The target was ribonuclease VapC from Halobacteria, possibly a single domain of it.

Target sequence: MKLLDTTFLIHYWAGREAVADYLEQHDESEFVTTTLNIKEIAVGRVMQERLNPHEIRSIFGWTTTIPFRSEHAFAAGELEAELRRNTDLNRDKINSLAGDLLIGAVARVEGATIVTRNTDDFRLLDGVAVDTY

Starting antibody Fv, with heavy (H:) and light (L:) chains each numbered sequentially: VH: QVQLVQSGAEVKKPGASVKVSCKGSGYTFTQNFIHWVRQAPGQRLEWIGEINPRDGETKYNQKFKGRVTLTVDISASTAYMELSSLRSEDTAVYYCARAHPTKGFDIWGQGTLVTVSS VL: DVVMTQSPLSLPVTPGEPASISCRSSQSLTGFNAFSKLNWYLQKPGQSPQLLIYGASRRASGVPDRFSGSGSGTDFTLKISRVEAEDVGVYYCMQRTFPPPTFGQGTKVEIK

Here is the predicted structure of the unmutated complex.
């Protein structure tokens, strides 16, 4: 199971070769994303006065969209608490990871590998498998 | 190893219905939309519609509005196309195809001949 | 609907010679999903269509390098650098940039 982050979805929409190569190399994998990632796409579309939910569902219809659930919220709390206990991380860094924590929590609970260009930030999250493209 | 296998040829009378099956194997069936396309003798390929196996959401070519129904059985990894109120001009080979996110219709079923005659 | 127009509709060829097939769309195939531009299919006698070229220019797995696709906007071309006997059949272009997906009329390639 591969969890596709927001930047991956944006690059798919743009037709970037690295995305095509990754999808074709992993053609046997299940591809998922989250309602949080779809929200991030929607923000960009609203800002440009171009939001069309039917278009978004059509373009990403080949992915399973996982809703953010209570078990994900508990895992996100554990991940944030673990980061706050790390004396080598400042609070500004931890706060900058707020979105990544939620995505990482979904990945950890669902047993998914996150596919991202932001490998350094996700690797701070314990028990979260990370891949790049 | 990835394949779509369709049900066998059918002969129908005008006004009847036909239901064609399309079983997927060698991949995660719910990962890709299934599209249906037909080819009447000597004519170009014509898109009928699509179905998302995850939630059963469909889109249809307006030409077939009200006569075509697409369904899936996830547990059997099988898609179905039902065409009702058959006419002689519905005589065609009916194909299912999967929509790969970057390759489009990359895997096709073998086709199902539907003959409509009085 | 986007109308796809192929030329020629019949193409007799001598084995070993090149072949070229044109496909034109009624509107520019520039859309939001860049992978959905234009595909080429070969339907051999008695068979289902098989994918040759996707995204206007990308060869599908197992397709010989004598096949190449090019073009953008409204004008697309499929080339076969050296036609072989196994290349006979009907060639179709297809767009899926704009719903519904639409196909060209087909080009019948045959050995003369």
């Amino acid at each position: 199971m591969k969890l596709l982050d927001t930047t991956f979805l944006i690059h798919y929409w743009a037709g970037r070769e690295a995305v095509a190569d990754y999808l074709e190399q992993h053609d046997e994998s299940e591809f998922v994303t989250t309602t949080l990632n779809i929200k991030e796409i929607a923000v960009g579309r609203v800002m440009q006065e171009r939001l069309n939910p039917h278009e978004i569902r059509s373009i990403f219809g080949w992915t399973t969209t996982i809703p953010f659930r209570s078990e994900h919220a508990f895992a996100a709390g554990e991940l944030e608490a673990e980061l706050r206990r790390n004396t080598d991380l400042n609070r500004d860094k931890i706060n900058s990871l707020a979105g990544d924590l939620l995505i990482g929590a979904v990945a950890r609970v669902e047993g998914a590998t996150i596919v991202t260009r932001n490998t350094d930030d996700f690797r701070l999250l314990d028990g979260v498998a990370v891949d790049t493209y | 190893q990835v394949q779509l296998v369709q049900s066998g040829a059918e002969v129908k009378k005008p006004g009847a219905s036909v239901k064609v099956s399309c079983k997927g194997s060698g991949y995660t069936f719910t990962q890709n939309f299934i599209h249906w396309v037909r080819q009447a003798p000597g004519q170009r390929l014509e898109w009928i519609g699509e179905i998302n196996p995850r939630d059963g959401e469909t889109k249809y070519n307006q030409k077939f509005k009200g006569r075509v129904t697409l369904t899936v059985d996830i547990s059997a990894s099988t898609a179905y196309m039902e065409l009702s109120s058959l006419r002689s001009e519905d005589t065609a080979v009916y194909y299912c195809a999967r929509a790969h996110p970057t390759k489009g219709f990359d895997i096709w079923g073998q086709g199902t001949l539907v003959t409509v005659s009085s | 609907d986007v109308v796809m127009t192929q030329s020629p509709l019949s193409l007799p060829v001598t084995p070993g010679e090149p072949a070229s097939i044109s496909c034109r769309s009624s509107q520019s195939l520039t859309g939001f999903n860049a992978f959905s531009k234009l595909n080429w299919y070969l339907q051999k006698p008695g068979q289902s269509p098989q994918l040759l070229i996707y995204g206007a220019s990308r060869r599908a797995s197992g397709v010989p390098d004598r096949f190449s696709g090019s073009g953008s906007g409204t004008d697309f071309t499929l080339k076969i650098s050296r036609v072989e006997a196994e290349d006979v059949g009907v060639y179709y272009c297809m767009q899926r940039t704009f719903p519904p997906p639409t196909f060209g009329q087909g080009t019948k390639v045959e050995i003369k």

All structures and binding outcomes here were computed, and none was tested by experiment.

The first design, H:Pro101Met + H:Thr102Phe + L:Arg58Tyr, was predicted to bind far worse than the start. Originally, H:Pro101 in CDR-H3 lay against the target's Tyr12 and Trp62 (target residues carry no prefix), while H:Thr102 touched Ala20 and hydrogen-bonded to Glu24. L:Arg58 in CDR-L2 formed salt bridges with Glu17, Asp21 and Glu24. The variant could not be placed reliably, so added bulk and lost charge were only possible causes. The starting Fv remained the working design.

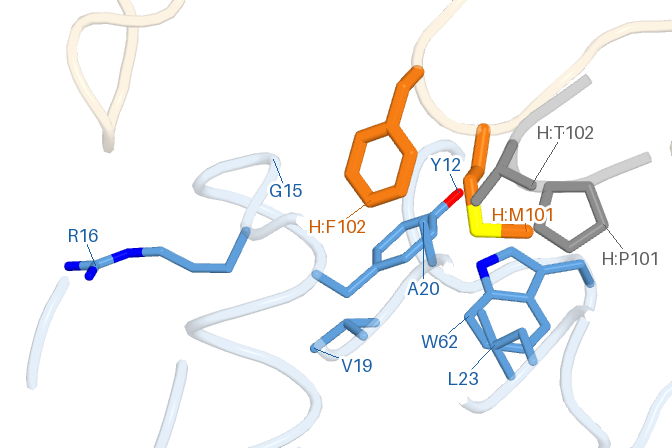
H:Pro101Met + H:Thr102Phe near Tyr12, Ala20 and Trp62, with old side chains gray, new ones orange and target residues blue. Here and below, any dashes link polar atoms that lie close in one sampled model; some don't hold up in repeat predictions, and the text doesn't count them.

H:Phe33Tyr + L:Ala34Gly also gave far worse predicted binding and was dropped. H:Phe33 in CDR-H1 had rested on Gly61, and L:Ala34 in CDR-L1 had grazed Ala14 and Gly15. No dependable model of the new complex emerged, and those modest contacts did not explain so large a loss.

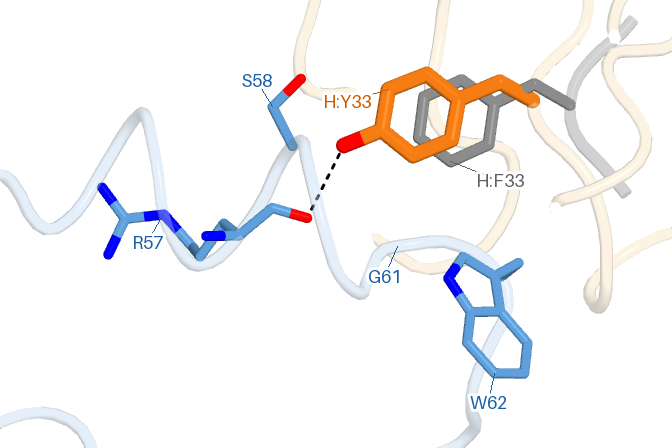
H:Phe33Tyr beside the target's Arg57, Ser58, Gly61 and Trp62.

With H:Arg54Asn + L:Phe32Gly + L:Ala34Pro, the Fv was predicted to bind better. H:Asn54 in CDR-H2 gave up the arginine's hydrogen bonds along Gly61 to Thr64, and L:Gly32 lost the phenylalanine's contact with Trp13. In return, L:Pro34 settled against Tyr12, Trp13 and Ile59, and L:Phe35 reached Arg16. A rigid, nonpolar ring on this hydrophobic patch may have outweighed the losses, though its effect was not isolated. This became the working design.

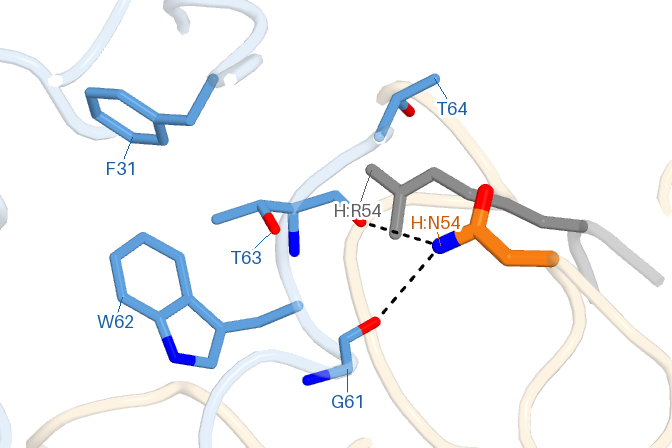
H:Arg54Asn with the target's Phe31 and the stretch from Gly61 to Thr64.

Predicted binding was worse for H:Gln31Asn + H:Lys103Arg. In CDR-H1, H:Asn31 hydrogen-bonded to the backbone of Ser29 and Phe31 but lacked the glutamine's packing against Glu30 and Phe31. In CDR-H3, H:Arg103 formed salt bridges with Glu24 and Asp27, where lysine had simply leaned on Glu24. However, Glu24 lost its hydrogen bond with H:Thr102, its packing with framework residue L:Tyr54 and its salt bridge with L:Arg58, suggesting competition for that side chain. Neither edit was kept.

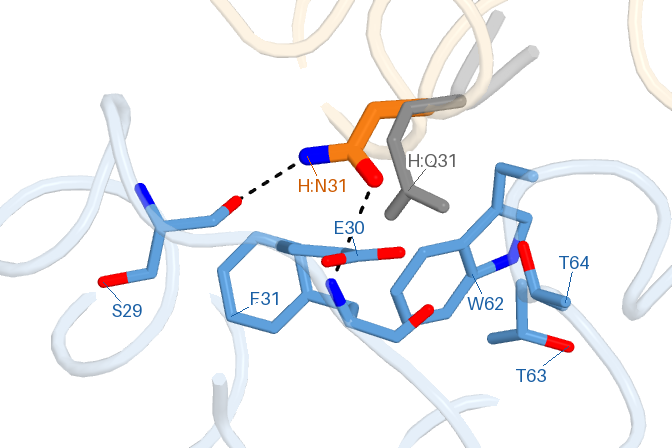
H:Gln31Asn near the target's Ser29, Glu30 and Phe31.

H:Phe33Tyr + L:Asn33Thr + L:Pro34Gly was predicted to bind about as well as the working design, which stayed in place. H:Tyr33 sat on Gly61 as phenylalanine had. L:Thr33, replacing an asparagine that only brushed Ile59, took over the proline's contacts with Tyr12, Trp13 and Ile59, while the backbones of L:Gly32 and L:Gly34 hydrogen-bonded to Trp13. The loop appeared to have found another way to cover the same patch.

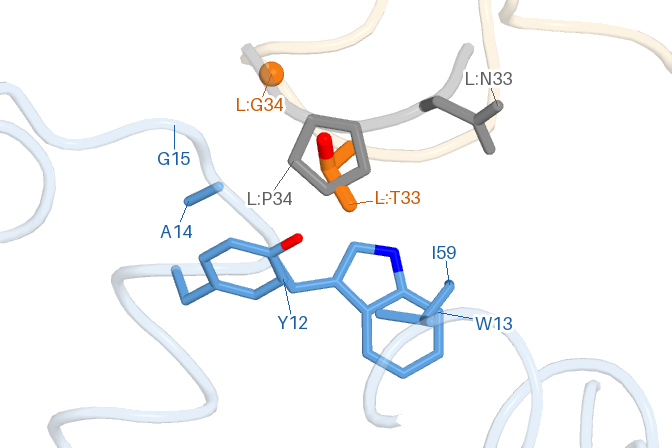
L:Asn33Thr + L:Pro34Gly beside the target's Tyr12, Trp13 and Ile59.

The design H:Gln31Asn + H:Phe33Tyr + L:Ala60Tyr was predicted to bind worse and was set aside. H:Asn31 again bonded to the backbone of Ser29 and Phe31, H:Tyr33 stayed on Gly61, and L:Tyr60, like the alanine, made no lasting contact. H:Thr28 and H:Asn52 gained hydrogen bonds to the target's backbone, but those from H:His100 to Asp27 and from H:Thr102 and L:Tyr54 to Glu24 disappeared. The bonds to the acidic side chains may have been worth more.

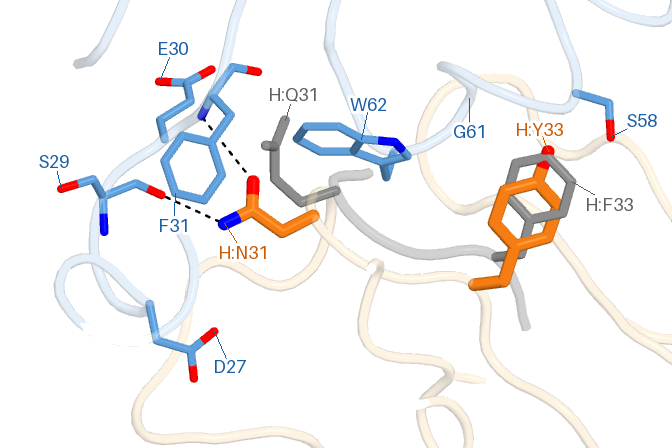
H:Gln31Asn + H:Phe33Tyr with the target's Ser29, Phe31 and Gly61.

H:Phe33His + H:Lys103Arg led to worse predicted binding, leaving the working design unchanged. The smaller, more polar histidine hardly reached Gly61, where phenylalanine had packed. H:Arg103 again paired with Glu24 and Asp27, and Glu24 again lost its hydrogen bond with H:Thr102 and its packing with L:Tyr54. H:Gln31 also lost its bond to the Phe31 backbone. Either edit could have been responsible.

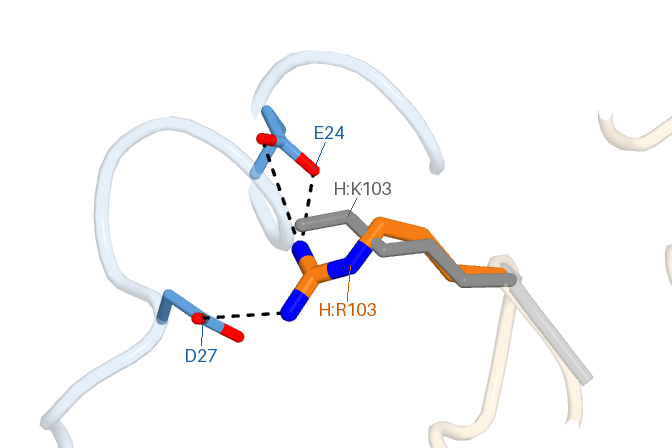
H:Lys103Arg next to the target's Glu24 and Asp27.

An Fv carrying H:Asn54His + H:His100Phe + L:Arg58Asn was predicted to bind far worse and was discarded. H:His54 stayed marginal to the interface. H:Phe100 lay against Leu23, Glu24 and Asp27 but could not make the histidine's hydrogen bond to Asp27, and L:Asn58 lost all the arginine's salt bridges. Depriving the acidic surface of polar and positive partners was the likely cost.

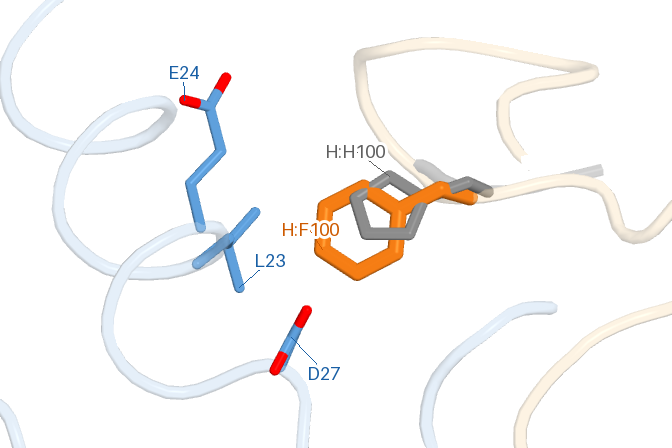
H:His100Phe among the target's Leu23, Glu24 and Asp27.

Better binding was predicted for H:Asn54Lys + H:Thr102Val + L:Asn33Thr, which became the working design. The longer H:Lys54 hydrogen-bonded to the Gly61 backbone and lay along Thr63 and Thr64, residues that asparagine had only skimmed. H:Val102, shaped like threonine but nonpolar, kept Ala20 and traded the hydrogen bond to Glu24 for contact with Leu23. L:Thr33 just grazed Ile59, as asparagine had, so the heavy-chain edits seemed the likelier contributors.

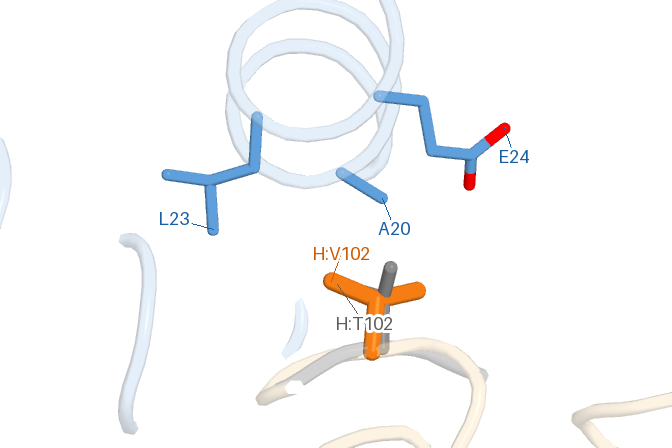
H:Thr102Val facing the target's Ala20, Leu23 and Glu24.

H:Thr28His + H:Val102Trp + L:Arg58Glu was predicted to bind far worse and was not retained. Its bound position was uncertain, leaving only the old contacts as clues. H:Thr28 had scarcely met Glu30. Tryptophan probably overfilled the valine's site at Ala20 and Leu23, and L:Glu58 would have put a negative charge next to Glu17, Asp21 and Glu24.

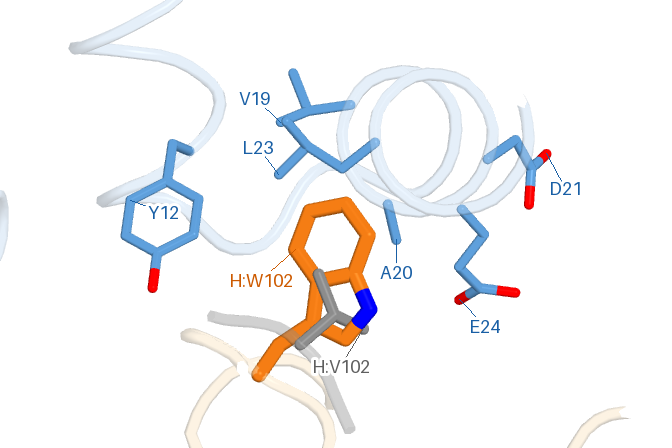
H:Val102Trp, overlaid on the earlier design's pose, near the target's Tyr12, Ala20 and Leu23.

For H:Val102Tyr + H:Lys103Tyr + L:Phe35Trp, predicted binding was again far worse, and the working design stood. L:Phe35 had been nestled among Tyr12, Gly15, Arg16, Val19 and Ala20, with H:Val102 on Ala20 and Leu23 and H:Lys103 on Glu24. Larger rings may have crowded this helical face, although there was no trustworthy model of the complex to confirm it.

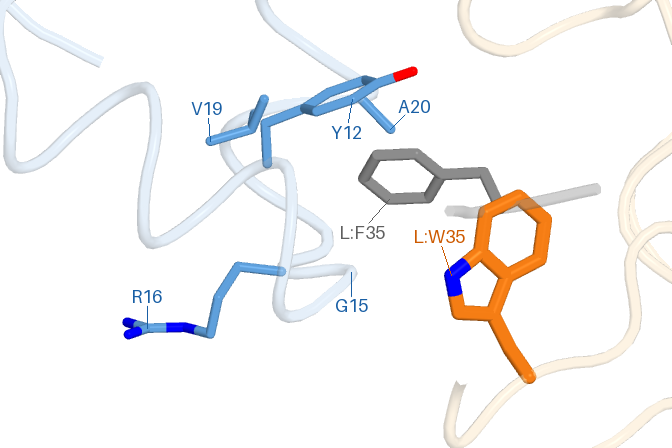
L:Phe35Trp, superposed on the earlier design's pose, with the target's Tyr12, Gly15, Arg16, Val19 and Ala20.

H:Lys103Arg + L:Lys37Arg was predicted to bind better, and both edits entered the working design. H:Arg103 turned packing on Glu24 into salt bridges with Glu24 and Asp27, while neither L:Lys37 nor L:Arg37 touched the target consistently. Asp27 lost its salt bridge with H:Arg98 but was also relieved of the nearby negative charge of H:Asp106. Unlike the earlier designs with H:Arg103, this one had no H:Thr102 hydrogen bond to lose and kept L:Tyr54 against Glu24. That may explain the different result, though the accompanying edits differed too.

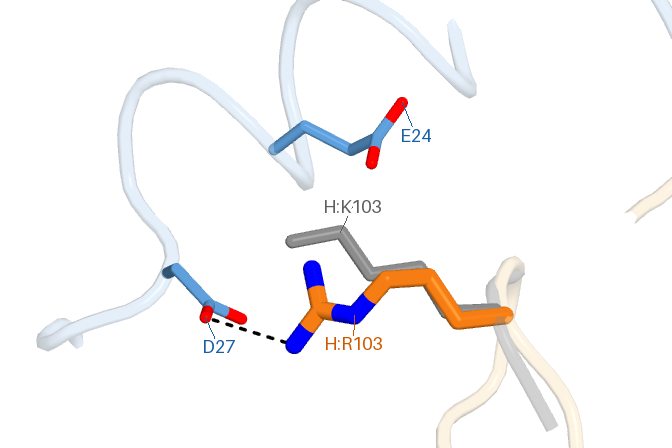
H:Lys103Arg with the target's acidic Glu24 and Asp27.

Combining H:Gln31Arg + H:Pro101Phe + L:Pro34Tyr made predicted binding worse, so none was carried forward. H:Arg31 bonded to the Ser29 backbone, where glutamine by then made only glancing contacts. H:Phe101 kept the backbone hydrogen bond to Tyr12 and the contact with Trp62, but its other packing moved from Tyr12 to Leu23 and Phe31. L:Tyr34 left Tyr12, Trp13 and Ile59 and merely brushed Ser58. The compact prolines apparently fitted around Tyr12 better than aromatic rings did.

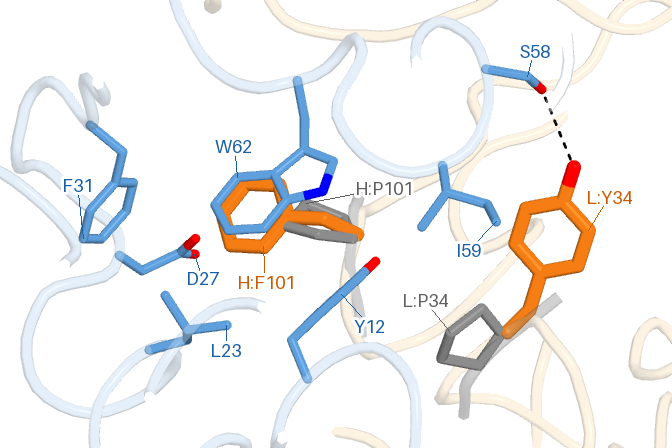
H:Pro101Phe + L:Pro34Tyr amid the target's Tyr12, Leu23, Phe31, Ser58, Ile59 and Trp62.

H:Phe33Tyr + H:Val102Thr + L:Pro34Gly was predicted to bind far worse and was rejected. H:Tyr33 kept Gly61, adding Ser58 and a hydrogen bond to the Arg57 backbone. H:Thr102 kept the valine's contacts and bonded to Glu24, but that residue lost its packing with L:Tyr54 and its salt bridge with L:Arg58. L:Gly34 exchanged the proline's packing for a backbone hydrogen bond with Trp13. This time L:Thr33 gained only Trp13, so incomplete cover of the hydrophobic patch may have compounded the losses at Glu24.

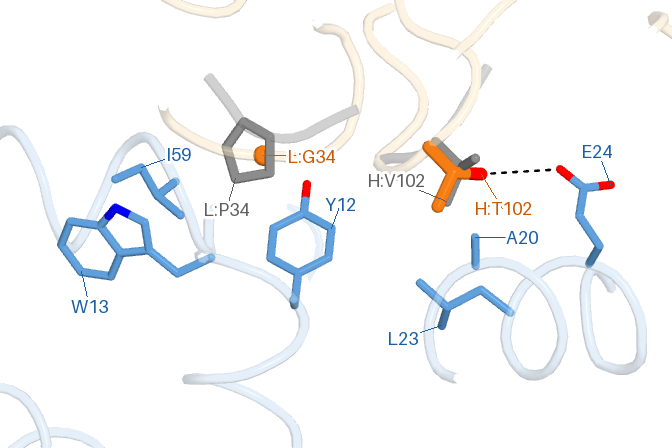
H:Val102Thr + L:Pro34Gly near the target's Tyr12, Trp13, Leu23, Glu24 and Ile59.

Far worse binding was also predicted for H:Gln31Met + H:Lys54Thr. H:Met31 replaced glancing contacts with packing against Glu30, Phe31 and Thr63, but the short H:Thr54 lost the lysine's hydrogen bonds to the Gly61 and Thr63 backbone and its contact with Thr64. Lost reach plausibly contributed, yet a short asparagine there had been part of an earlier improvement, so the contacts did not fully explain the size of the drop. Neither edit was adopted.

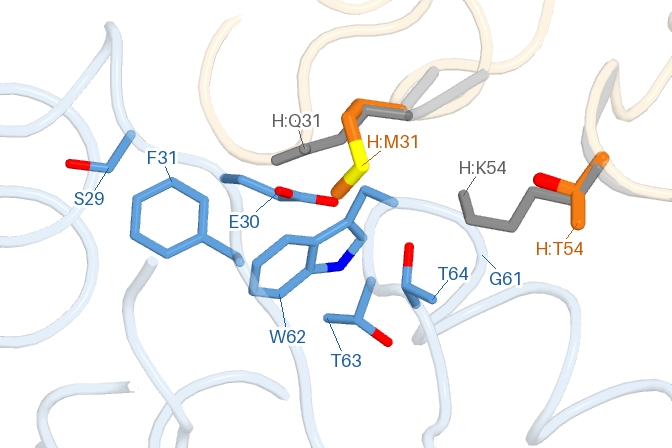
H:Gln31Met + H:Lys54Thr beside the target's Glu30, Phe31, Gly61, Thr63 and Thr64.

The best design overall carried H:Arg54Lys + H:Thr102Val + H:Lys103Arg + L:Phe32Gly + L:Asn33Thr + L:Ala34Pro + L:Lys37Arg. It was predicted to bind far better than the start, with a confidently modeled interface.

Its sequence: VH: QVQLVQSGAEVKKPGASVKVSCKGSGYTFTQNFIHWVRQAPGQRLEWIGEINPKDGETKYNQKFKGRVTLTVDISASTAYMELSSLRSEDTAVYYCARAHPVRGFDIWGQGTLVTVSS VL: DVVMTQSPLSLPVTPGEPASISCRSSQSLTGGTPFSRLNWYLQKPGQSPQLLIYGASRRASGVPDRFSGSGSGTDFTLKISRVEAEDVGVYYCMQRTFPPPTFGQGTKVEIK

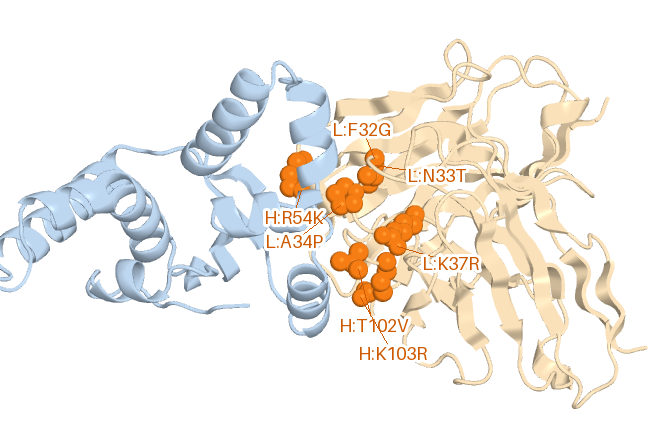
The whole final complex, with the target pale blue, the binder pale orange and side chains that differ from the start as orange spheres.

The predictions favored positive and polar partners for the target's acidic surface: L:Arg58 at Glu17, Asp21 and Glu24, H:Arg103 at Glu24 and Asp27 (in the setting of H:Val102 and L:Arg37), and hydrogen bonds from H:His100 and L:Tyr54. On the hydrophobic surface formed by Tyr12, Trp13, Ala20, Leu23, Ile59 and Trp62, they favored the compact, nonpolar H:Pro101, H:Val102 and L:Pro34 alongside the ring of L:Phe35. The stretch from Gly61 to Thr64 suited the flat H:Phe33 and a long hydrogen-bond donor, H:Lys54. Although edits were always tried in combination, the predictions argued against removing the positive charge of L:Arg58, putting aromatics in the compact sites, and gaining new contacts at the expense of those already made with Glu24.